The surface covered by this minibinder on the hydrogenase maturation protease from Ectothiorhodospira is a largely nonpolar helical face, bordered by loops and a few charged side chains.

Target sequence: MGVLVIGIGSPFGEDTLGWEAVETLPPISGVNTLTLDRPGAGLIEAMKEQHSVILVDAMDAGGPPGAVHALSMDDLVHPDTTVSSHNLGVVGALALGKAMGVLPPTVHIIGIQMGSTPMPDEIRKSALARIHQQIRDWIS

Starting binder sequence: MRVRFSDFEEALEGLSPETLEKLRDFLRSIFRGDYSEEGFEEGRAELSGASTNPYWKYILAIIEEIYYEAR

The predicted pose of the binder on its target:
Amino acid sequence: MGVLVIGIGSPFGEDTLGWEAVETLPPISGVNTLTLDRPGAGLIEAMKEQHSVILVDAMDAGGPPGAVHALSMDDLVHPDTTVSSHNLGVVGALALGKAMGVLPPTVHIIGIQMGSTPMPDEIRKSALARIHQQIRDWIS
Amino acid sequence: MRVRFSDFEEALEGLSPETLEKLRDFLRSIFRGDYSEEGFEEGRAELSGASTNPYWKYILAIIEEIYYEAR
């Protein structure tokens, strides 16, 4: 009955926020953490045999940079035209996990709103704190 | 067109049990690394007309991305 928190990101710029959120999360009993470079086969494999998964990913969800969104899977949207590979990759990986029968009973998503410029440190730290609180709220 | 997770679920739920099992076997083979490029193309072709749901093409495209990512 464990929880797996997965930070999705990359080593480039603001795309490290998902990794940082997971790496700075204080240890919580029954909670394991993992970072992934991108969604795809690795995400599907990580979800196998999990009871609950919390995904943390930077995205453009229409808010100010640093905004933290608590999302369901159905909140993930692919517009009619070509979009960022990050959004399609997560939604696609979740769909294939469903088809394979490996989706956990509970999947939560935290989206971190990115901007076009580097996020000020104060806003970044506030976003991380809010992400950690959201994770604690779901676990309790 | 906006594609949500529930749209993909609907496309998957619309498959016959036989087709769904073929899809699952295909995906398992891809993740195990069991498919040659020729085998992948044959499996993809077998599934290409399996559904008239407008989101089926997107599911197939995602599978193709995962196949090439895993190689």
């Amino acid at each position: 009955m464990g929880v797996l928190v997965i930070g999705i990101g990359s080593p480039f710029g603001e795309d490290t926020l998902g990794w940082e959120a997971v790496e700075t999360l204080p240890p919580i009993s029954g909670v394991n953490t993992l970072t992934l470079d991108r969604p795809g086969a690795g995400l599907i494999e990580a979800m196998k045999e999990q009871h609950s998964v919390i995904l943390v990913d930077a995205m453009d969800a229409g808010g100010p940079p640093g905004a933290v969104h608590a999302l369901s899977m159905d909140d993930l949207v692919h517009p009619d035209t070509t979009v960022s590979s990050h959004n399609l990759g997560v939604v696609g990986a979740l769909a294939l996990g469903k088809a394979m029968g490996v989706l956990p009973p509970t999947v939560h998503i935290i989206g971190i709103q990115m901007g076009s410029t580097p996020m000020p440190d104060e806003i970044r730290k506030s976003a991380l704190a809010r992400i950690h609180q959201q994770i604690r709220d779901w676990i309790s | 067109m906006r594609v949500r997770f529930s749209d993909f679920e609907e496309a998957l739920e619309g498959l016959s049990p036989e087709t769904l099992e073929k899809l699952r076997d295909f995906l398992r083979s891809i993740f195990r690394g069991d498919y040659s490029e020729e085998g992948f193309e044959e499996g993809r072709a077998e599934l290409s007309g399996a559904s008239t749901n407008p989101y089926w093409k997107y599911i197939l495209a995602i599978i193709e991305e995962i196949y090439y990512e895993a190689r």

Structures and binding changes alike are computed, not measured, and each outcome reflects how a structure prediction model rates the interface.

At the outset, the binder's first helix lays Phe5, Phe8 and Leu12 against a target patch that includes Met73, Val91, Leu94, Ala95 and Ala99. Binder Leu27 and Phe31 in the second helix, with Ile62, Ile63 and Ile66 in the fourth, cover the region around target Ala41, Leu96 and Met100. Binder Val3 pairs its backbone with target His78, Ser6 hydrogen-bonds to target Asp74, and Glu9 forms a salt bridge with target Lys98. Each mutant is compared with the template, the best design up to that point.

## Mutant 1: I62E

Predicted affinity rises with I62E, and this mutant becomes the template. In the binder's fourth helix, Ile62 rests against target Leu88, Gly92 and Leu96. Glutamate gives up Leu96 but keeps the others, presumably through its methylene groups. Binder Phe8, Glu65 and Glu69 also gain contacts, so the benefit may come from a small resettling of the interface.

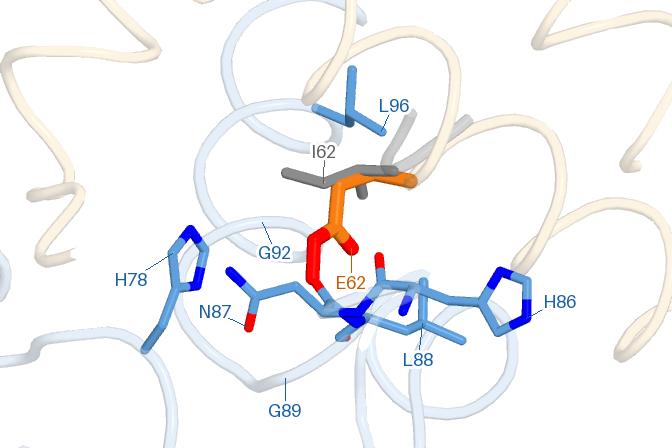
I62E is shown near target Leu88, Gly92 and Leu96, with the old side chain gray, the new one orange and target residues blue. In every panel, a dashed line is a polar contact in that particular model; the description keeps to bonds found in a majority of the models.

## Mutant 2: F31L

F31L is favored by the calculation and carried forward. Phe31, in the second helix, spans target Ala41, Ile44, Glu45 and Met100, whereas leucine reaches only Ala41 and Met100. Binder Leu27, Ile66 and Glu69 pick up contacts with target Leu96, Gly40 and Arg38, respectively, suggesting that a smaller hydrophobe lets its neighbors approach.

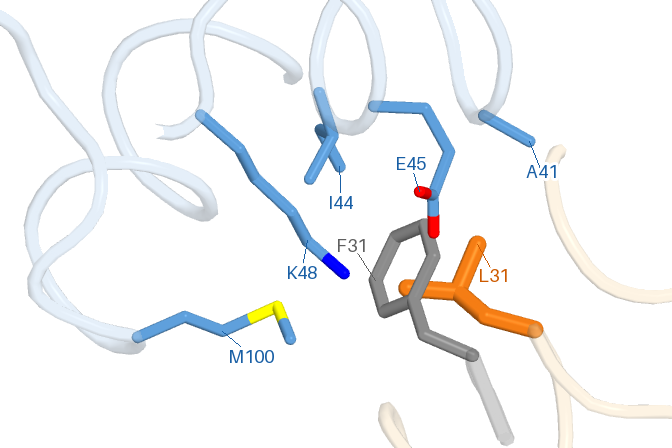
F31L is shown with target Ala41, Ile44, Glu45 and Met100.

## Mutant 3: F40L

With F40L, predicted affinity is much lower, and the template stands. Neither side chain at this third-helix position makes lasting contact with the target, yet binder Arg4 and Ser6 lose their hold on target Asp74. The effect is probably indirect, perhaps through the binder's own packing.

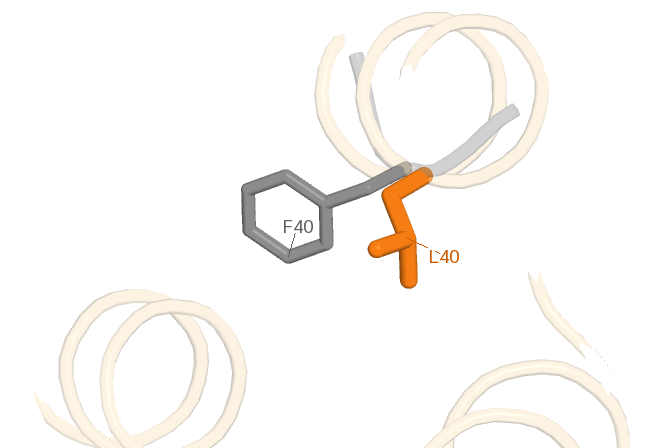
F40L is shown with the old binder overlaid on the new pose and no target residue close enough to draw.

## Mutant 4: L31F, E62F, E69V

Together, L31F, E62F and E69V are predicted to be strongly deleterious and are dropped. The model cannot place this mutant reliably. Large rings replace the side chains facing target Met100 and Gly92, and valine replaces a glutamate that hydrogen-bonds to the backbone of target Ala41. Crowding is plausible, but no single substitution can be blamed.

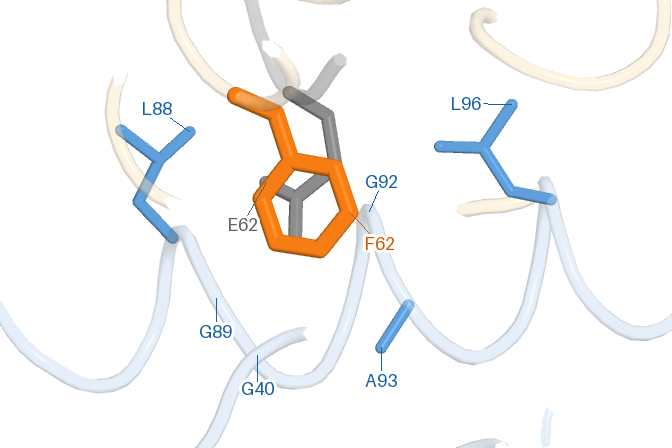
E62F is shown among target Leu88, Gly89, Gly92 and Leu96.

## Mutant 5: R2E, L27D, E65D

The combination of R2E, L27D and E65D is strongly disfavored by the calculation and is not kept. No dependable binding mode emerges. Binder Arg2 and Glu65 only graze the target in the template, but Leu27 lies against target Leu96 and Met100. A carboxylate there should be costly to bury, although its effect is not isolated.

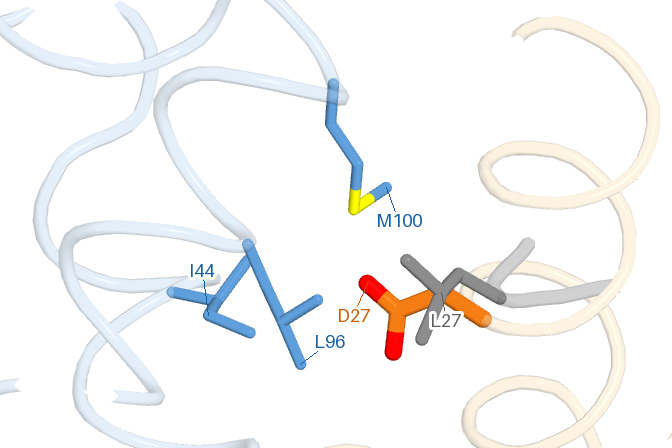
L27D is shown on the earlier design's pose, beside target Ile44, Leu96 and Met100.

## Mutant 6: F5Y, R24E, E62Q

F5Y, R24E and E62Q are jointly predicted to be neutral, leaving the template unchanged. Tyr5 retains target Met73, Leu94 and Ala95 but loses Lys98, while Gln62 sits much as glutamate does. Glu24 touches target Met100 and lacks arginine's hydrogen bond to the Ala99 backbone. A new bond from binder Arg28 to the Met100 backbone may compensate.

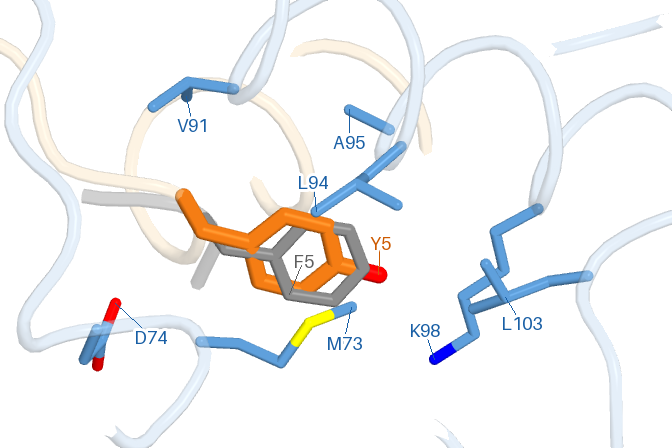
F5Y is shown with target Met73, Leu94, Ala95 and Lys98.

## Mutant 7: R2A, E62M, I66L

Predicted affinity falls with R2A, E62M and I66L, which are set aside. Ala2 remains peripheral, Met62 spreads onto target Ala41, Leu88 and Ala93, and Leu66 trades target Gly40 for Glu45. Binder Arg4 and Ser6 meanwhile let go of target Asp74. Wider nonpolar contact from the fourth helix apparently does not offset the other changes.

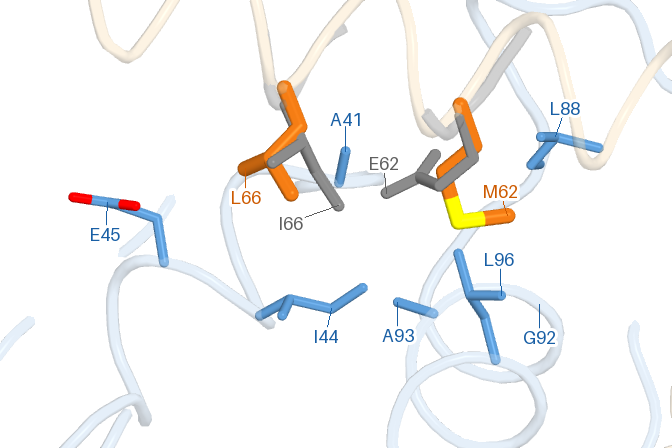
E62M and I66L are shown near target Ala41, Glu45, Gly92 and Leu96, with the old binder overlaid on the new pose.

## Mutant 8: I63A

I63A is predicted to be beneficial and enters the template. Isoleucine in the fourth helix presses against target Leu96, which alanine merely brushes. Binder Tyr58 now reaches target Thr81, and Glu62 hydrogen-bonds to target His78, though some contacts elsewhere lapse. Removing bulk may let the helix seat more comfortably.

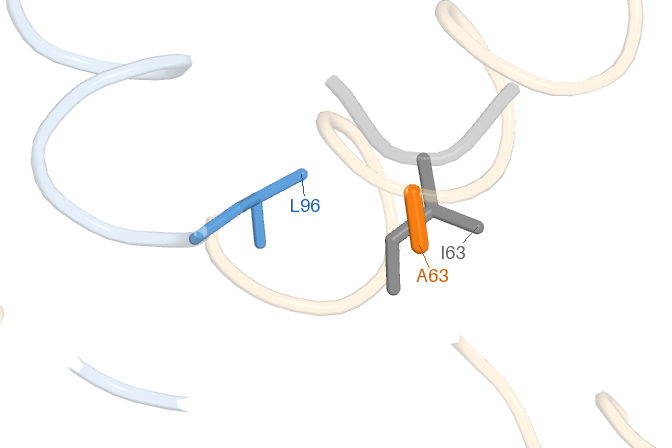
I63A is shown opposite target Leu96.

## Mutant 9: I66F

Predicted affinity is lower with I66F, so isoleucine stays. The ring keeps target Gly40 and Ala41 and extends to Ile44, Ala93 and Leu96, but binder Glu62 loses its hydrogen bond to target His78. The added volume may nudge the fourth helix out of position despite touching more surface.

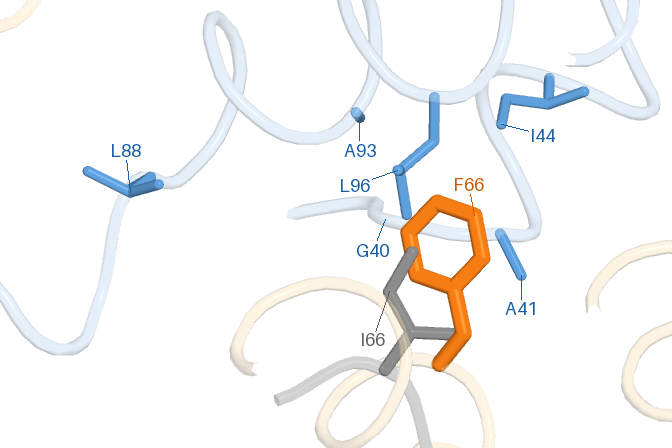
I66F is shown with target Gly40, Ala41, Ile44, Ala93 and Leu96.

## Mutant 10: S6K, T19S, Y58F

With S6K, T19S and Y58F, predicted affinity falls sharply, and the template is retained. The model finds no convincing placement. In the template, Ser6 hydrogen-bonds to target Asp74, Tyr58 touches target Thr81, and Thr19 has no persistent partner on the target. These contacts do not reveal which change matters.

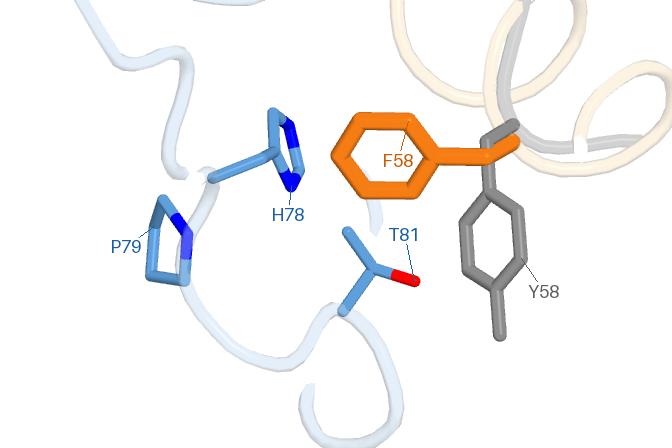
Y58F is shown on the earlier design's pose, near target His78, Pro79 and Thr81.

## Mutant 11: F8A, E41R, Y58F

The calculation favors F8A, E41R and Y58F, and all three are adopted. Shortening binder Phe8 vacates target His78 and Val91, and Phe58 leaves target Thr81 to cover those same residues along with Gly92. One ring seems to take over the other's site, though the substitutions are not tested separately. Binder position 41 stays off the interface, and Ser6 loses its hydrogen bonds to target Asp74.

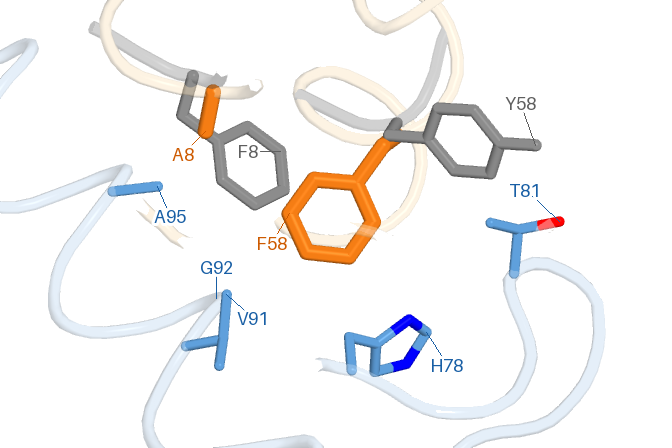
Y58F and F8A are shown around target His78, Val91, Gly92 and Ala95.

## Mutant 12: S6K, L23F, G43A

Predicted affinity is higher with S6K, L23F and G43A, giving a new template. In the second helix, Leu23 only skims target Ala99, whereas phenylalanine lies against both Leu96 and Ala99. This is the most visible gain, although binder Ala43 could also help by stabilizing the third helix. Neither it nor Lys6 engages the target consistently. With Ser6 already unbonded from target Asp74, replacing it presumably costs little.

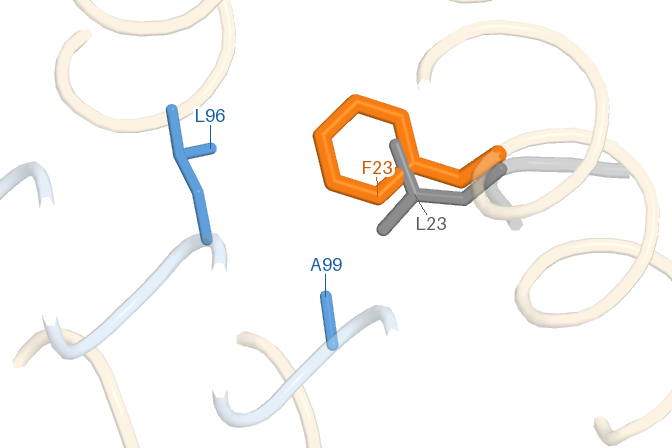
L23F is shown with target Leu96 and Ala99.

## Mutant 13: A8E

A8E is predicted to be highly deleterious and is discarded. Ala8 sits lightly by target Ala95, while glutamate forms a salt bridge with target Lys98. The binder moves, however, and its Val3 and Phe5 lose their backbone hydrogen bonds to target His78 and Leu76. The ion pair appears a poor exchange for that pairing.

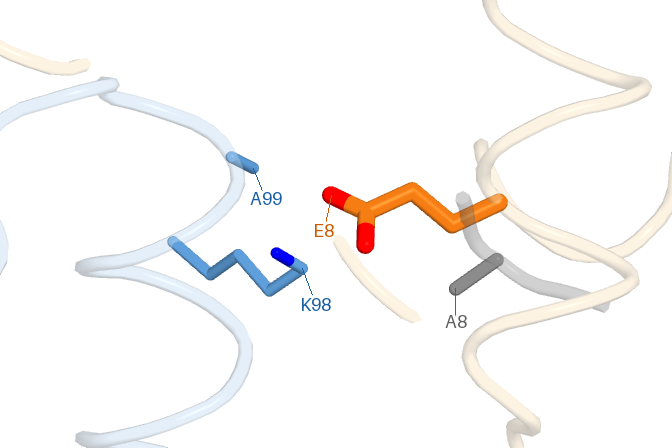
A8E is shown near target Lys98 and Ala99, with the old binder overlaid on the new pose.

## Mutant 14: L12Q

Predicted affinity falls steeply with L12Q, and leucine is kept. Leu12, in the first helix, lies against target Lys98 and Ala99, but glutamine hardly reaches either. The binder repositions, separating its Arg2 from target Asp80 and breaking the backbone bond between its Phe5 and target Leu76. A polar amide seems unable to hold this helix in place.

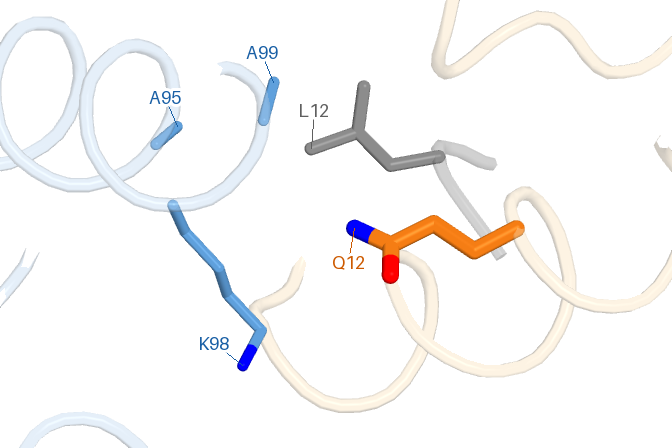
L12Q is shown beside target Ala95, Lys98 and Ala99.

## Mutant 15: E9A

E9A leaves predicted affinity essentially unchanged and is not adopted. Binder Glu9 forms a salt bridge with target Lys98 but also lies near the like charge of target Asp74. Alanine removes both interactions while still touching Lys98. Binder Glu13, one helical turn along, takes over the salt bridge, which may explain the tolerance.

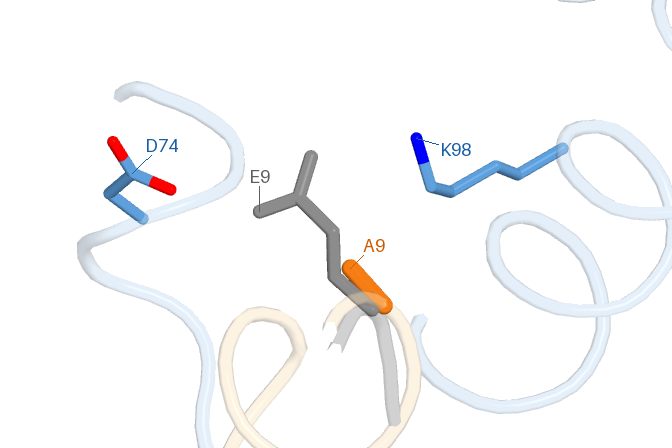
E9A is shown with target Asp74 and Lys98.

## Mutant 16: R2E

R2E is heavily disfavored by the calculation, so arginine remains. In this template, Arg2 in the N-terminal loop contacts target Val77 and Asp80. Glutamate instead hydrogen-bonds to target Ser84, close to Asp60, and the displaced binder loses its backbone pairing with target Leu76 and His78. Repulsion from this acidic neighborhood is a likely cause.

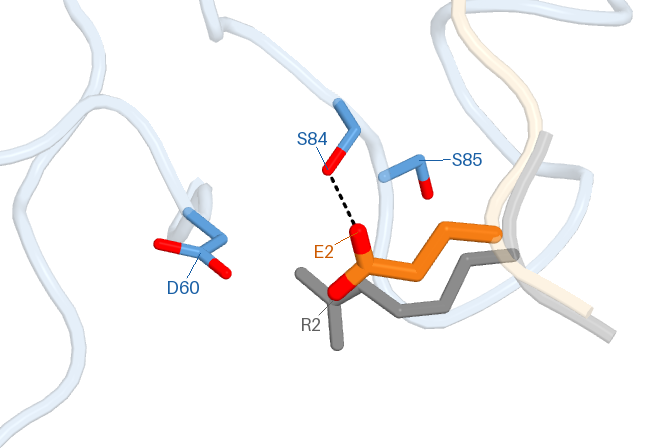
R2E is shown near target Asp60, Ser84 and Ser85, with the old binder overlaid on the new pose.

## Mutant 17: F5Y, L20I, E69L

Predicted affinity is far lower with F5Y, L20I and E69L, and none is carried forward. Tyr5 still touches target Met73 and Leu94 but lacks the backbone bond to Leu76. Ile20 loses target Ala99, and Leu69 gives up both target Arg38 and the hydrogen bond to the Ala41 backbone. Since F5Y appeared earlier in a neutral combination, the other losses may matter more, though the template differs.

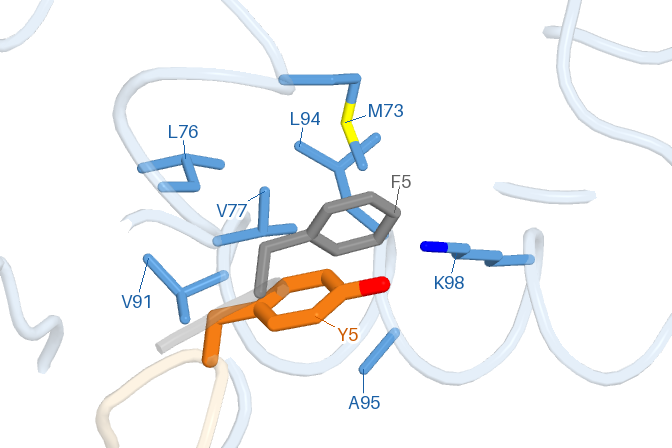
F5Y is shown with target Met73, Leu76 and Leu94.

## Mutant 18: L20M

L20M is predicted to be neutral, and the template keeps leucine. Both side chains reach from the second helix to target Ala99. Methionine is similar in size and also nonpolar, which probably suffices here.

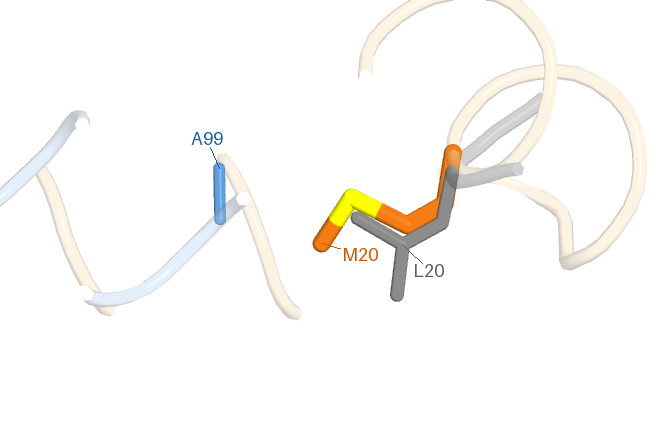
L20M is shown beside target Ala99.

## Mutant 19: R24L, I59V, E65R

R24L, I59V and E65R together are predicted to be strongly deleterious and are rejected. Leu24 exchanges a hydrogen bond to the target Ala99 backbone for nonpolar contact with Ala99 and Met100. Val59, like isoleucine, only brushes target Leu96. Position 65, formerly grazing target His86, now hydrogen-bonds to the backbone of target Arg38 and Pro39. The binder settles differently and its N-terminus loses target Val77, His78 and Asp80, a loss that may outweigh the new bonds.

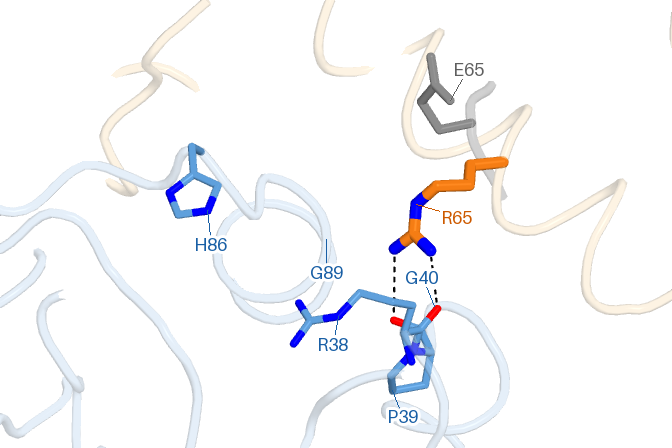
E65R is shown with target Arg38, Pro39, Gly40 and His86.

## What the predictions favor

The best design is mutant 12, with much higher predicted affinity than the starting binder and a confidently modelled interface. It carries S6K, F8A, L23F, F31L, E41R, G43A, Y58F, I62E and I63A.

Final binder sequence: MRVRFKDAEEALEGLSPETLEKFRDFLRSILRGDYSEEGFREARAELSGASTNPYWKFILAEAEEIYYEAR

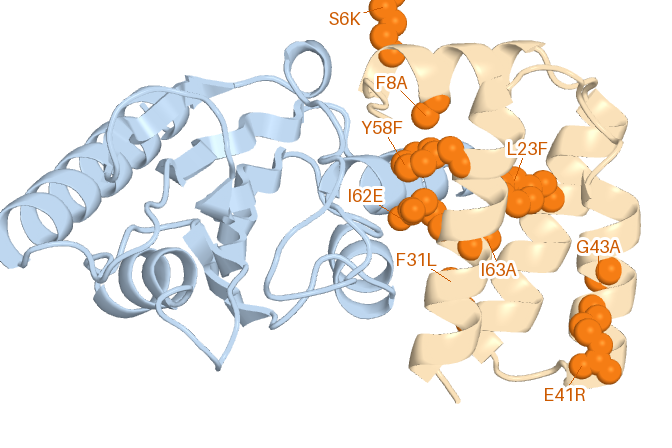
The final complex is shown with the target pale blue, the binder pale orange and side chains that differ from the start as orange spheres.

The predictions favor a nonpolar center with side chains sized to fit. Binder Phe5 covers target Met73 and Leu94, while Leu12, Phe23, Leu27 and a leucine or methionine at position 20 cover the stretch from target Leu96 to Met100. Phe58 lies over target His78, Val91 and Gly92, accompanied by a small residue at binder position 8. Near target Ala41 and Leu96, moderate size is preferred, with leucine over phenylalanine at binder position 31, isoleucine over phenylalanine at 66, and alanine over isoleucine at 63.

At the margins, the favored design pairs the backbone of binder Val3 and Phe5 with target His78 and Leu76, and places Arg2 beside target Asp80. Binder Glu62 lies over target Leu88 and Gly92, while Arg24 and Glu69 hydrogen-bond to the backbone of target Ala99 and Ala41. The salt bridge from binder Glu9 appears replaceable.

The calculations argue against glutamate at binder positions 2 and 8, glutamine at 12, and shrinking Phe40 to leucine, even though it lies off the interface. They also caution against new contacts that come at the expense of the N-terminal backbone pairing.